Antibody mutations at the interface with a bacterial thioredoxin-like protein

The target is a bacterial protein containing a thioredoxin-like fold domain. The site on it is formed from loops, helices and a short stretch of strand, and the binder is an antibody Fv with heavy and light variable domains. All structures and changes in binding described here come from computation, and none has been measured.

Target sequence: MKNNKIQNPKSKIQNSPSDGGDACHVMEEGEILNPHLTELPLHEAILYGDRVLTAKFSKRLSCAIKHLPIRLRFRYEHSTEAAIEAGIAKDPTLVLDGEIFLEGLVPAEEITEKFERWLAREDPKSS

Starting antibody: VH: EVQLVQSGAEVKKPGESLKISCKGSGYTFILASIGWVRQMPGKGLEWMGIILLYVSVARYSPSFQGQVTISADKSITTAYLQWSSLKASDTAMYYCARIGGSFSGDNLHWGQGTLVTVSS VL: DIVMTQTPLSSPVTLGQPASISCRSSQSLVDFYGDNELYWLQQRPGQPPRLLIYEASNRASGVPDRFSGSGAGTDFTLKISRVEAEDVGVYYCMQLVEDPFTFGGGTKVEIK

Predicted complex (target, then binder):
């Protein structure tokens, strides 16, 4: 069975043509982005915040990292109590591997740039 | 601007080794992949394989598995294609291609090619 | 391996007239993101390949709007609305959905 090519399993629930590229989608709980990159470590991402804002952010995230060498397991956390306990001050906030990574609803390009800088920290010739 | 500059043309005899290079600039090298493509004289394009630079893992088309080695030196932003023992049938133009590594979908860039001639 | 079949093999056209090139894949080219991972390349005589169309329908930077791509799944088309002398060359489709990546056999566009 050819499992390295997985069609997007979601219908266009809450998709807006103006919120990103052609293939951007609102992510589902537990979804893995770039699952075909099995040689890469699987990073854990938790997106804290309101359901509307996190849906919009996840749509941007899905296309922002499509062409980057990163594999993410994604989860939502909508509980205000959980956000307070985790020290989250802004809605939405992306936490990557337990560390605050991006705060606020930002454009997809800014998400890409943050991941690019983060990935490049391992490059001997980075900036 | 993204640039892929390949090493110069090679004239070799069967049995000799060869390592050709593809130097990338204008982008963060490890964020993309480098693929290698063969074009035999008068023929179409053939995929040889790819190196995922972030982890330095190479994957090969079955036709080329065991026939060539794909590698990279991240410190000088250079990918390599290497033969241990050339055959006359290796006479071809070889292209490198950058795949991925940016938000925009304009994610495929080509080197200028390296002509390899193998004749006895 | 995904087989890519291009037609026609040769497309002689009169300057200013349209050209249409077909690419059919043996399997769907839709990836995890829902994108069609079909790319159109132009190779002018003596030159390396050049990206024209990415993800089936998007023009690459600097590509004139007389070039357009369409299709989805397994059937794709490249159109040149009005062929110019500089459009002479070989056009390839390429899939980037499944390793090993594969190319169509090429379509030669020439002025008659």
């Amino acid at each position: 069975m050819k499992n390295n090519k997985i069609q997007n399993p979601k219908s266009k629930i809450q998709n807006s043509p103006s919120d990103g590229g052609d293939a951007c989608h609102v992510m589902e709980e537990g979804e893995i982005l770039n699952p075909h990159l099995t040689e890469l470590p699987l990073h854990e991402a938790i997106l804290y915040g309101d359901r509307v804002l996190t849906a919009k952010f996840s749509k941007r995230l899905s296309c922002a990292i499509k062409h980057l060498p990163i594999r993410l397991r994604f989860r939502y956390e909508h509980s205000t109590e959980a956000a307070i306990e985790a020290g989250i001050a802004k809605d939405p906030t992306l936490v990557l591997d337990g560390e605050i990574f991006l705060e606020g609803l930002v454009p997809a390009e800014e998400i890409t740039e943050k991941f690019e800088r983060w990935l490049a920290r391992e490059d001997p010739k980075s900036s | 601007e993204v640039q892929l500059v390949q090493s110069g043309a090679e004239v070799k005899k069967p049995g000799e080794s060869l390592k050709i290079s593809c130097k990338g600039s204008g982008y963060t090298f490890i964020l993309a992949s480098i693929g290698w493509v063969r074009q035999m004289p008068g023929k179409g394009l053939e995929w040889m394989g790819i190196i995922l630079l972030y982890v330095s893992v190479a994957r090969y088309s079955p036709s080329f598995q065991g026939q060539v080695t794909i590698s990279a030196d991240k410190s000088i932003t250079t990918a390599y294609l290497q033969w241990s023992s050339l055959k006359a049938s290796d006479t071809a133009m070889y292209y490198c291609a950058r795949i991925g590594g940016s938000f925009s979908g304009d994610n495929l860039h080509w080197g200028q090619g390296t002509l390899v001639t193998v004749s006895s | 391996d995904i087989v890519m079949t291009q037609t026609p093999l040769s497309s002689p056209v009169t300057l200013g007239q349209p050209a249409s090139i077909s690419c059919r894949s043996s399997q769907s080219l839709v990836d995890f993101y829902g994108d069609n991972e079909l790319y159109w390349l132009q190779q002018r005589p003596g030159q390396p390949p050049r990206l024209l169309i990415y993800e089936a329908s998007n023009r690459a930077s600097g590509v004139p709007d007389r070039f357009s791509g369409s299709g989805a799944g397994t059937d794709f088309t490249l159109k040149i609305s009005r062929v110019e002398a500089e459009d002479v060359g070989v056009y390839y489709c390429m899939q980037l959905v499944e390793d090993p990546f594969t190319f169509g056999g090429g379509t030669k566009v020439e002025i008659k």

Residues are numbered sequentially along each chain, and antibody residues are marked heavy or light. Each variant is built from, and compared with, the current lead, which is initially the starting antibody.

For heavy Ile30Asn, the prediction flags a large loss of affinity. The isoleucine, in CDR-H1, rests against target Asp123. Asparagine is similar in size but polar, so it may replace that packing poorly, although the variant yields no reliable bound structure in which to check this.

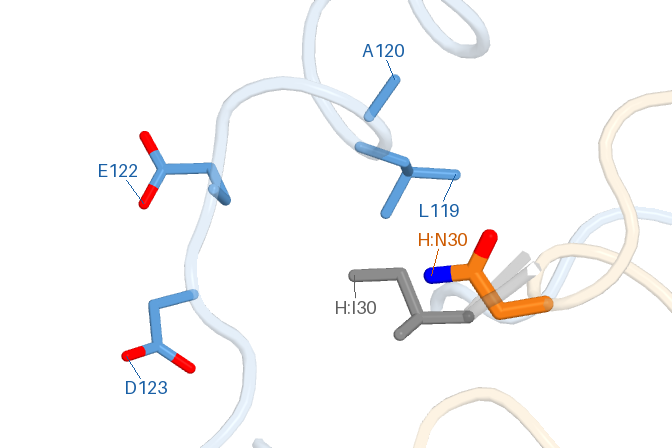
Heavy Ile30Asn is shown with the old side chain in gray, the new one in orange, and target Leu119, Ala120, Glu122 and Asp123 in blue. These views use one predicted model apiece and draw its polar contacts as dashes; only those that persist from model to model count as bonds in the text.

As a result of heavy Phe103Ser and light Tyr33Ser, predicted affinity rises. In CDR-H3, the phenylalanine lies against target Ala64, Ala108 and Thr112, whereas serine keeps only Thr112. In CDR-L1, the tyrosine hydrogen bonds to target Asn34 and contacts Ser62 and Lys66, whereas serine only grazes the surface. Light Phe32 exchanges target Glu31 for Asn34, and light Glu55 gains a hydrogen bond to target His67. Removing bulky rings may let the loops settle better, but neither mutation can be credited alone. This variant becomes the current lead.

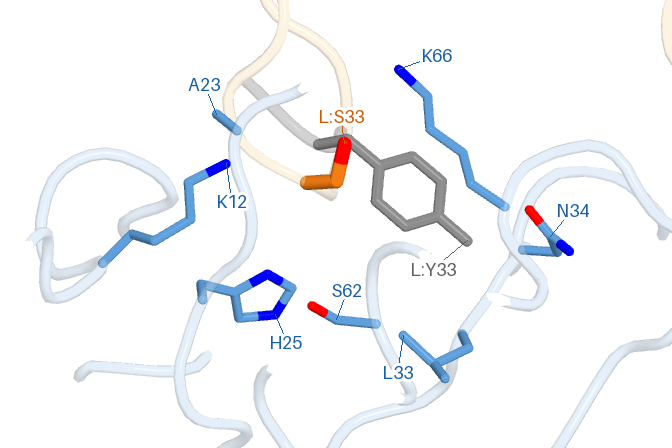
Light Tyr33Ser is shown with target Ala23, His25, Asn34, Ser62 and Lys66.

In the presence of light Phe32Lys and light Glu55His, modelled binding appears greatly diminished. In the current lead, light Phe32 covers target Leu33, Asn34, Pro35 and Lys66, while light Glu55 in CDR-L2 pairs with target Lys66 and His67. The variant cannot be placed with confidence. It loses an aromatic surface and makes the surroundings of a target lysine more positive, and either could be responsible.

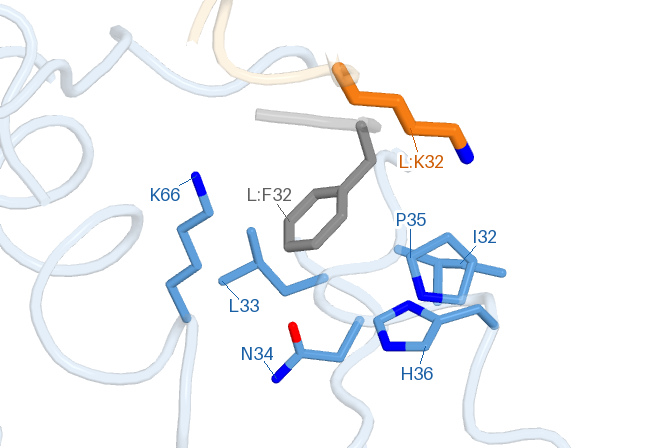
Light Phe32Lys is shown with target Leu33, Asn34, Pro35 and Lys66.

For heavy Leu31Trp, the prediction flags a steep fall in affinity. This CDR-H1 leucine sits among target Pro69, Glu116 and Leu119, a largely nonpolar patch suited to an aliphatic side chain. Tryptophan gives no dependable complex, plausibly because its indole is too large for the space.

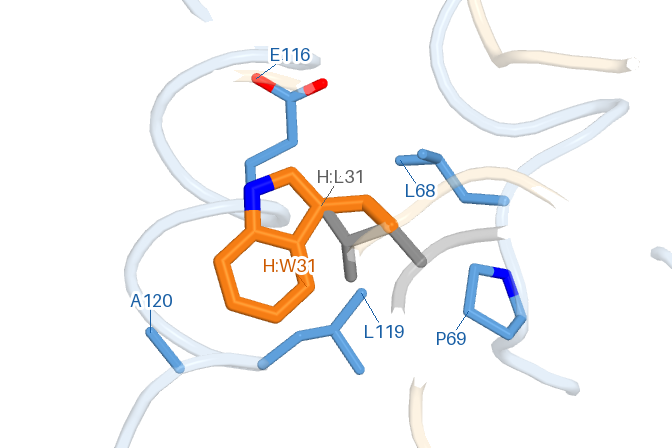
Heavy Leu31Trp is shown among target Leu68, Pro69, Glu116 and Leu119.

As a result of heavy Val57Pro and heavy Arg59Tyr, much of the predicted affinity is lost. Both original CDR-H2 residues engage target Glu39, the valine by packing and the arginine through a salt bridge. The arginine also hydrogen bonds to the backbone of target His36. Tyrosine removes the charge and proline may distort the backbone, but the variant's binding mode is too uncertain to separate these effects.

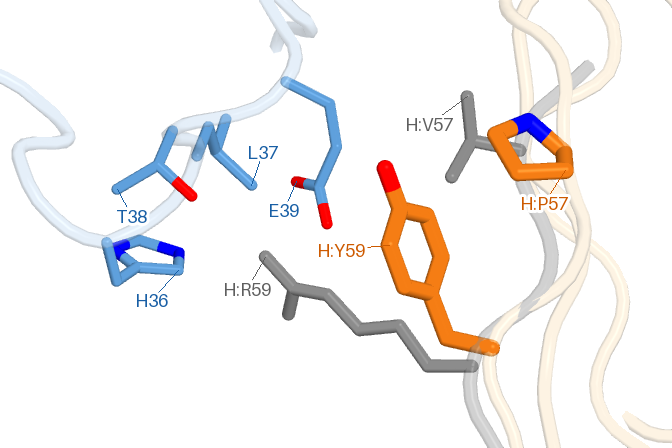
Heavy Val57Pro and Arg59Tyr are laid onto the earlier design's pose beside target His36, Leu37, Thr38 and Glu39.

In the presence of heavy Phe29Val and heavy Ser103Ile, computed binding appears far weaker. Heavy Phe29 has no persistent target contact and may instead support CDR-H1 from within. Heavy Ser103 touches target Thr112, where a branched isoleucine could be crowded. No trustworthy structure emerges to test either explanation.

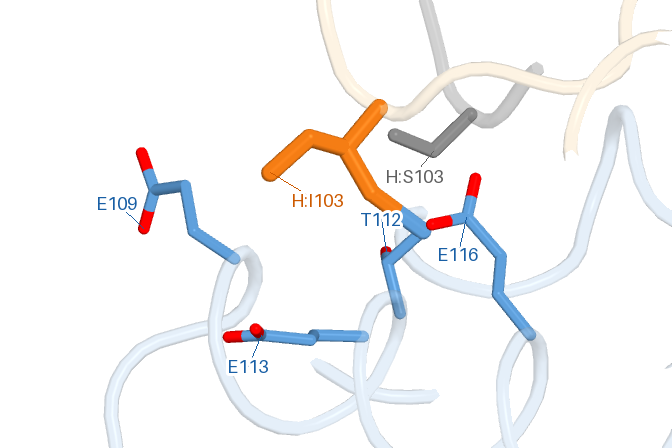
Heavy Ser103Ile is shown with target Glu109, Thr112, Glu113 and Glu116.

For heavy Leu31Asn, the prediction flags a large affinity loss. The leucine's packing against target Pro69, Glu116 and Leu119 gives way to a poorly defined complex. Since both a large aromatic residue and a similarly sized polar one fare badly, the position seems to need nonpolar character and moderate size together.

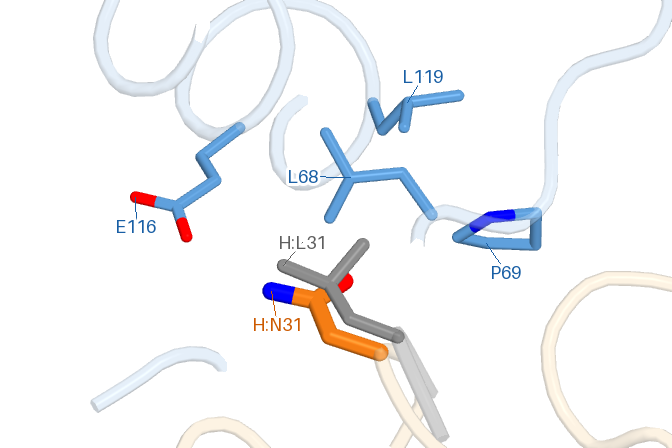
Heavy Leu31Asn is laid onto the earlier design's pose among target Leu68, Pro69, Glu116 and Leu119.

As a result of heavy Gly101Val, predicted affinity falls. This CDR-H3 glycine makes a main-chain hydrogen bond with the backbone of target His67. Valine instead presses against target His67 and Leu68, and the antibody shifts, bringing light Asp35 against target Ala23. The added packing apparently does not compensate for the lost bond.

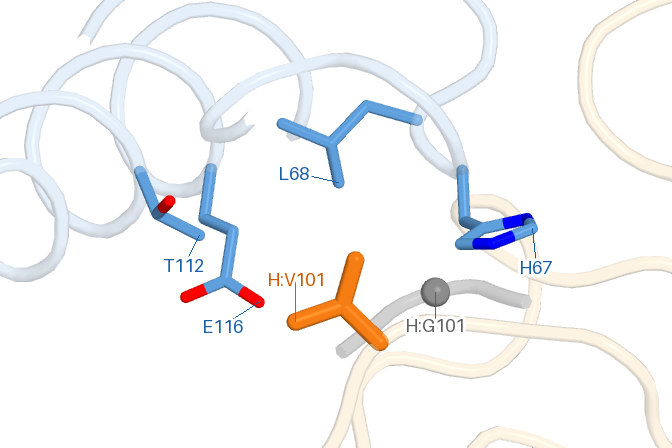
Heavy Gly101Val is shown near target His67 and Leu68, with the old binder laid onto the new pose.

In the presence of heavy Tyr27Phe and light Gly34Ser, modelled binding appears essentially unaffected. Heavy position 27 loses a backbone hydrogen bond to target Ser127, and light position 34 goes from brushing target Pro9 to brushing Ala23. Light Ser33 gains a hydrogen bond to target Lys66, while heavy Asn107 loses its bond to target His67. These changes may offset each other, and the mutations are not carried forward.

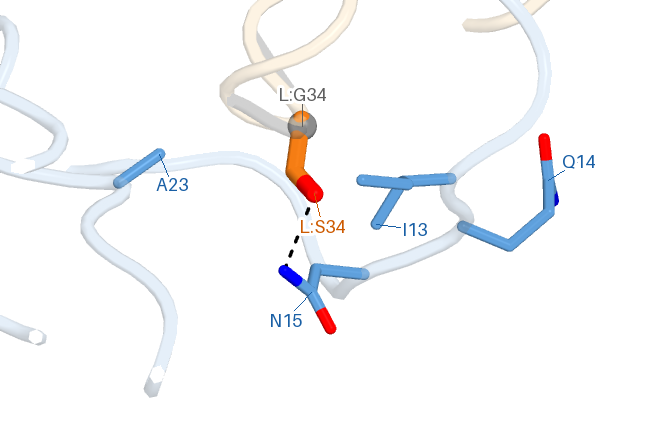
Light Gly34Ser is shown near target Ile13, Gln14, Asn15 and Ala23, with the old binder laid onto the new pose.

For heavy Ile30Asn, now made in the current lead, the prediction flags a loss of affinity. Packing against target Asp123 disappears, and asparagine finds no lasting partner. The antibody moves, so that heavy Tyr54 leaves target Leu40 and heavy Lys74 approaches the like-charged target Lys125. These costs seem to outweigh a new backbone hydrogen bond between light Ser33 and target His25.

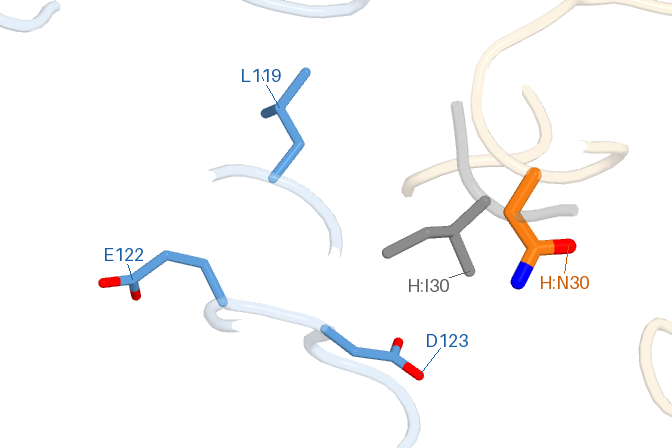
Heavy Ile30Asn is shown with target Leu119, Glu122 and Asp123.

As a result of heavy Gly100His and heavy Asn107Glu, predicted affinity drops sharply. Both CDR-H3 positions face target His67, which the glycine skims and the asparagine holds through packing and a hydrogen bond. Larger side chains may crowd that histidine, but the variant has no reliable placement to confirm it.

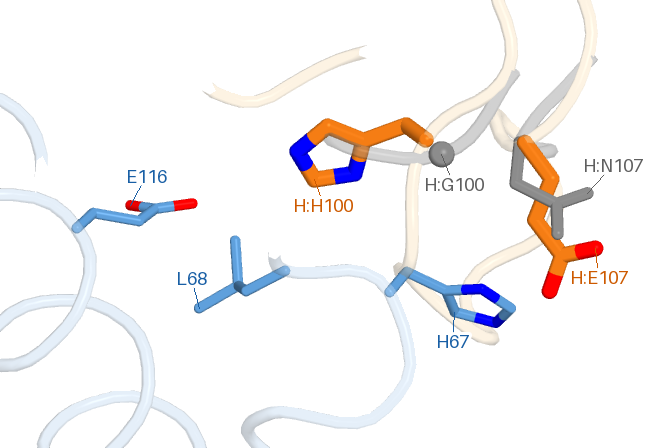
Heavy Gly100His and Asn107Glu are laid onto the earlier design's pose near target His67, Leu68 and Glu116.

In the presence of heavy Ile30Asn and heavy Val57Asn, computed binding appears diminished. The original residues lie against target Asp123 and Glu39, respectively, and the asparagines hydrogen bond to those same partners as the antibody shifts. Such bonds may gain little over bonds to water, which would make them a poor exchange for nonpolar surface.

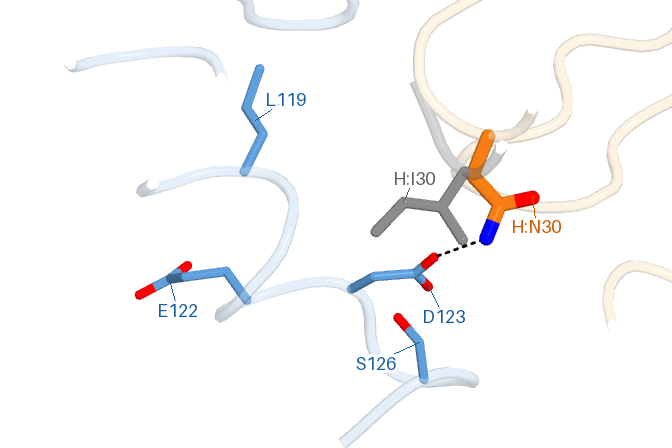
Heavy Ile30Asn is shown with target Leu119, Glu122, Asp123 and Ser126.

For heavy Gly101Gln, the prediction flags little or no change in affinity. Despite a shift in position, glutamine preserves the main-chain bond to target His67 that valine loses. It also hydrogen bonds to the backbone of target Cys63 and His67 and lies against His67 and Leu68. The comparison suggests that the main-chain bond matters more than added side-chain contact. The current lead retains glycine.

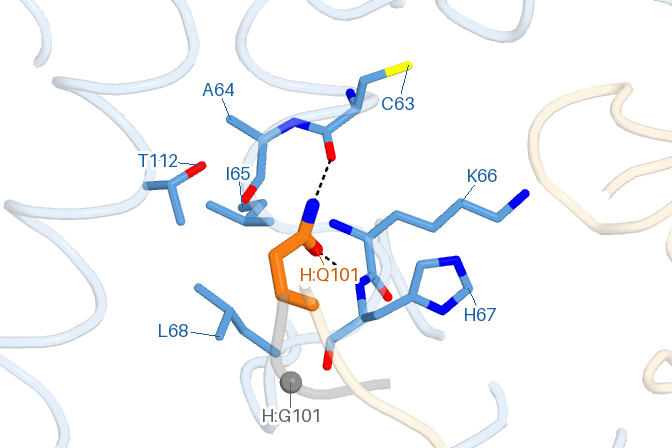
Heavy Gly101Gln is shown near target Cys63, His67 and Leu68, with the old binder laid onto the new pose.

As a result of heavy Ser104Phe and light Glu55Ile, predicted affinity is gained. The serine has no consistent contact, whereas phenylalanine reaches target Ala64, Ala108, Glu109 and Thr112, much of the surface that heavy Phe103 covers in the starting antibody. Light Ile55 gives up the salt bridge to target Lys66 and the hydrogen bond to His67, but light Glu37 now bonds to that histidine. The aromatic packing is a plausible source of the gain, though it is not tested alone. Both mutations enter the current lead.

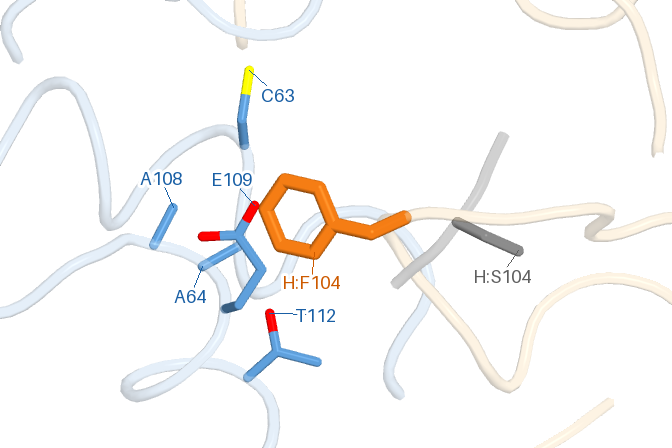
Heavy Ser104Phe is shown with target Ala64, Ala108, Glu109 and Thr112.

In the presence of heavy Ile30Asn and heavy Ser103Thr, modelled binding appears weaker. Heavy position 30 moves from target Asp123 to Ser126. In the current lead, heavy Ser103 hydrogen bonds to the backbone of target Ala64 and His67, and threonine keeps only the Ala64 contacts. Because heavy Ile30Asn is unfavorable by itself in earlier variants, the threonine's share is unclear.

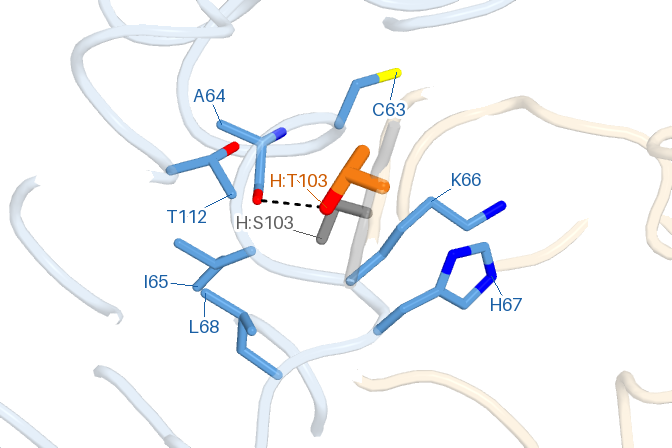
Heavy Ser103Thr is shown with target Ala64, His67 and Thr112.

For light Asp35Leu, the prediction flags a gain in affinity. This CDR-L1 aspartate forms a salt bridge with target Lys66. Leucine still lies along that lysine and also reaches target Ala23 and Cys24, while the antibody shifts and heavy Phe104 leaves target Ala108. With light Asp31 and Glu37 still pairing with the lysine, nonpolar contact is probably worth more here than another charge. This variant becomes the current lead.

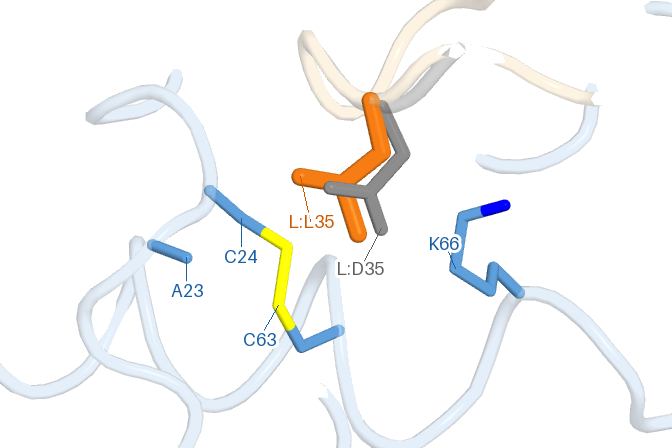
Light Asp35Leu is shown near target Ala23, Cys24 and Lys66, with the old binder laid onto the new pose.

As a result of heavy Arg59Tyr, predicted affinity declines. Tyrosine rests against target Glu39 but loses both the salt bridge to it and the hydrogen bond to the backbone of target His36. In the shifted complex, heavy Leu52 meets target Leu40 and heavy Phe104 regains target Ala108, apparently without making up for the arginine's polar contacts.

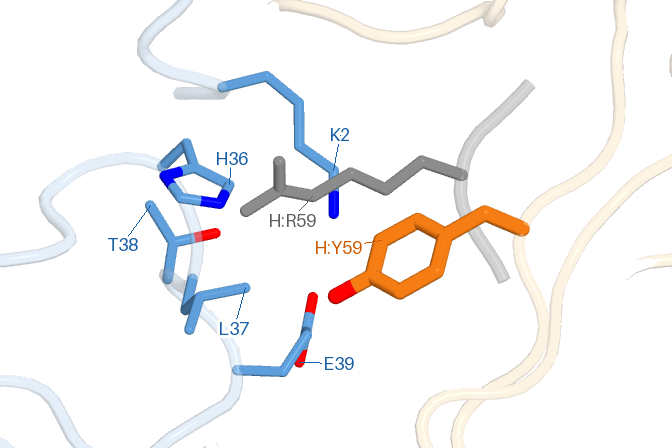
Heavy Arg59Tyr is shown with target His36, Leu37, Thr38 and Glu39.

The best design overall carries heavy Phe103Ser and Ser104Phe with light Tyr33Ser, Asp35Leu and Glu55Ile. It is predicted to bind far better than the starting antibody, and its interface is modelled with confidence.

Final antibody: VH: EVQLVQSGAEVKKPGESLKISCKGSGYTFILASIGWVRQMPGKGLEWMGIILLYVSVARYSPSFQGQVTISADKSITTAYLQWSSLKASDTAMYYCARIGGSSFGDNLHWGQGTLVTVSS VL: DIVMTQTPLSSPVTLGQPASISCRSSQSLVDFSGLNELYWLQQRPGQPPRLLIYIASNRASGVPDRFSGSGAGTDFTLKISRVEAEDVGVYYCMQLVEDPFTFGGGTKVEIK

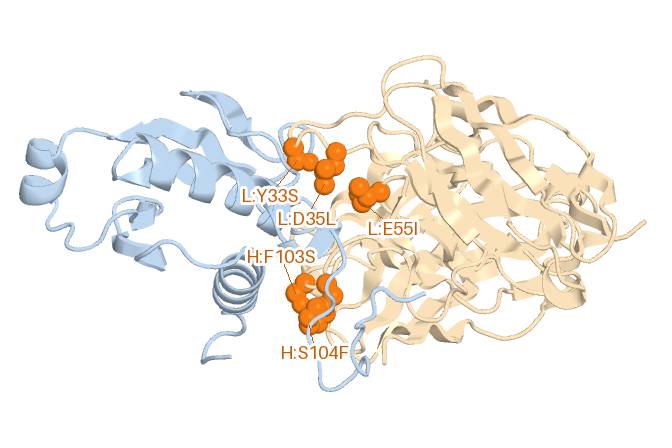
The whole final complex is shown with the target in pale blue, the binder in pale orange and the side chains that differ from the start as orange spheres.

The predictions favor a binder organized around target Lys66 and His67. The lysine takes acidic partners at light 31 and 37, surrounded by an aromatic residue at light 32, a small one at light 33 and leucine at light 35. The histidine is held by the backbone of heavy 101, asparagine at heavy 107 and glutamate at light 37, with isoleucine at light 55 alongside. Serine at heavy 103 and phenylalanine at heavy 104 are also favored, although these choices, like those at light 32, 33 and 55, rest on paired mutations.

Elsewhere, the predictions favor a medium-sized aliphatic residue at heavy 31 against target Pro69 and Leu119, and arginine at heavy 59 opposite target Glu39. Heavy Tyr54, Val55 and Val57 supply packing around target Glu39 and Leu40. Isoleucine is preferred to asparagine at heavy 30, even though the final contacts do not explain why. The predictions argue against bulky or polar replacements at heavy 31, loss of the charge at heavy 59 and side chains that break the main-chain bond at heavy 101. More tentatively, they also argue against added positive charge near target Lys66 and against enlarging heavy 100 and 107 together beside target His67.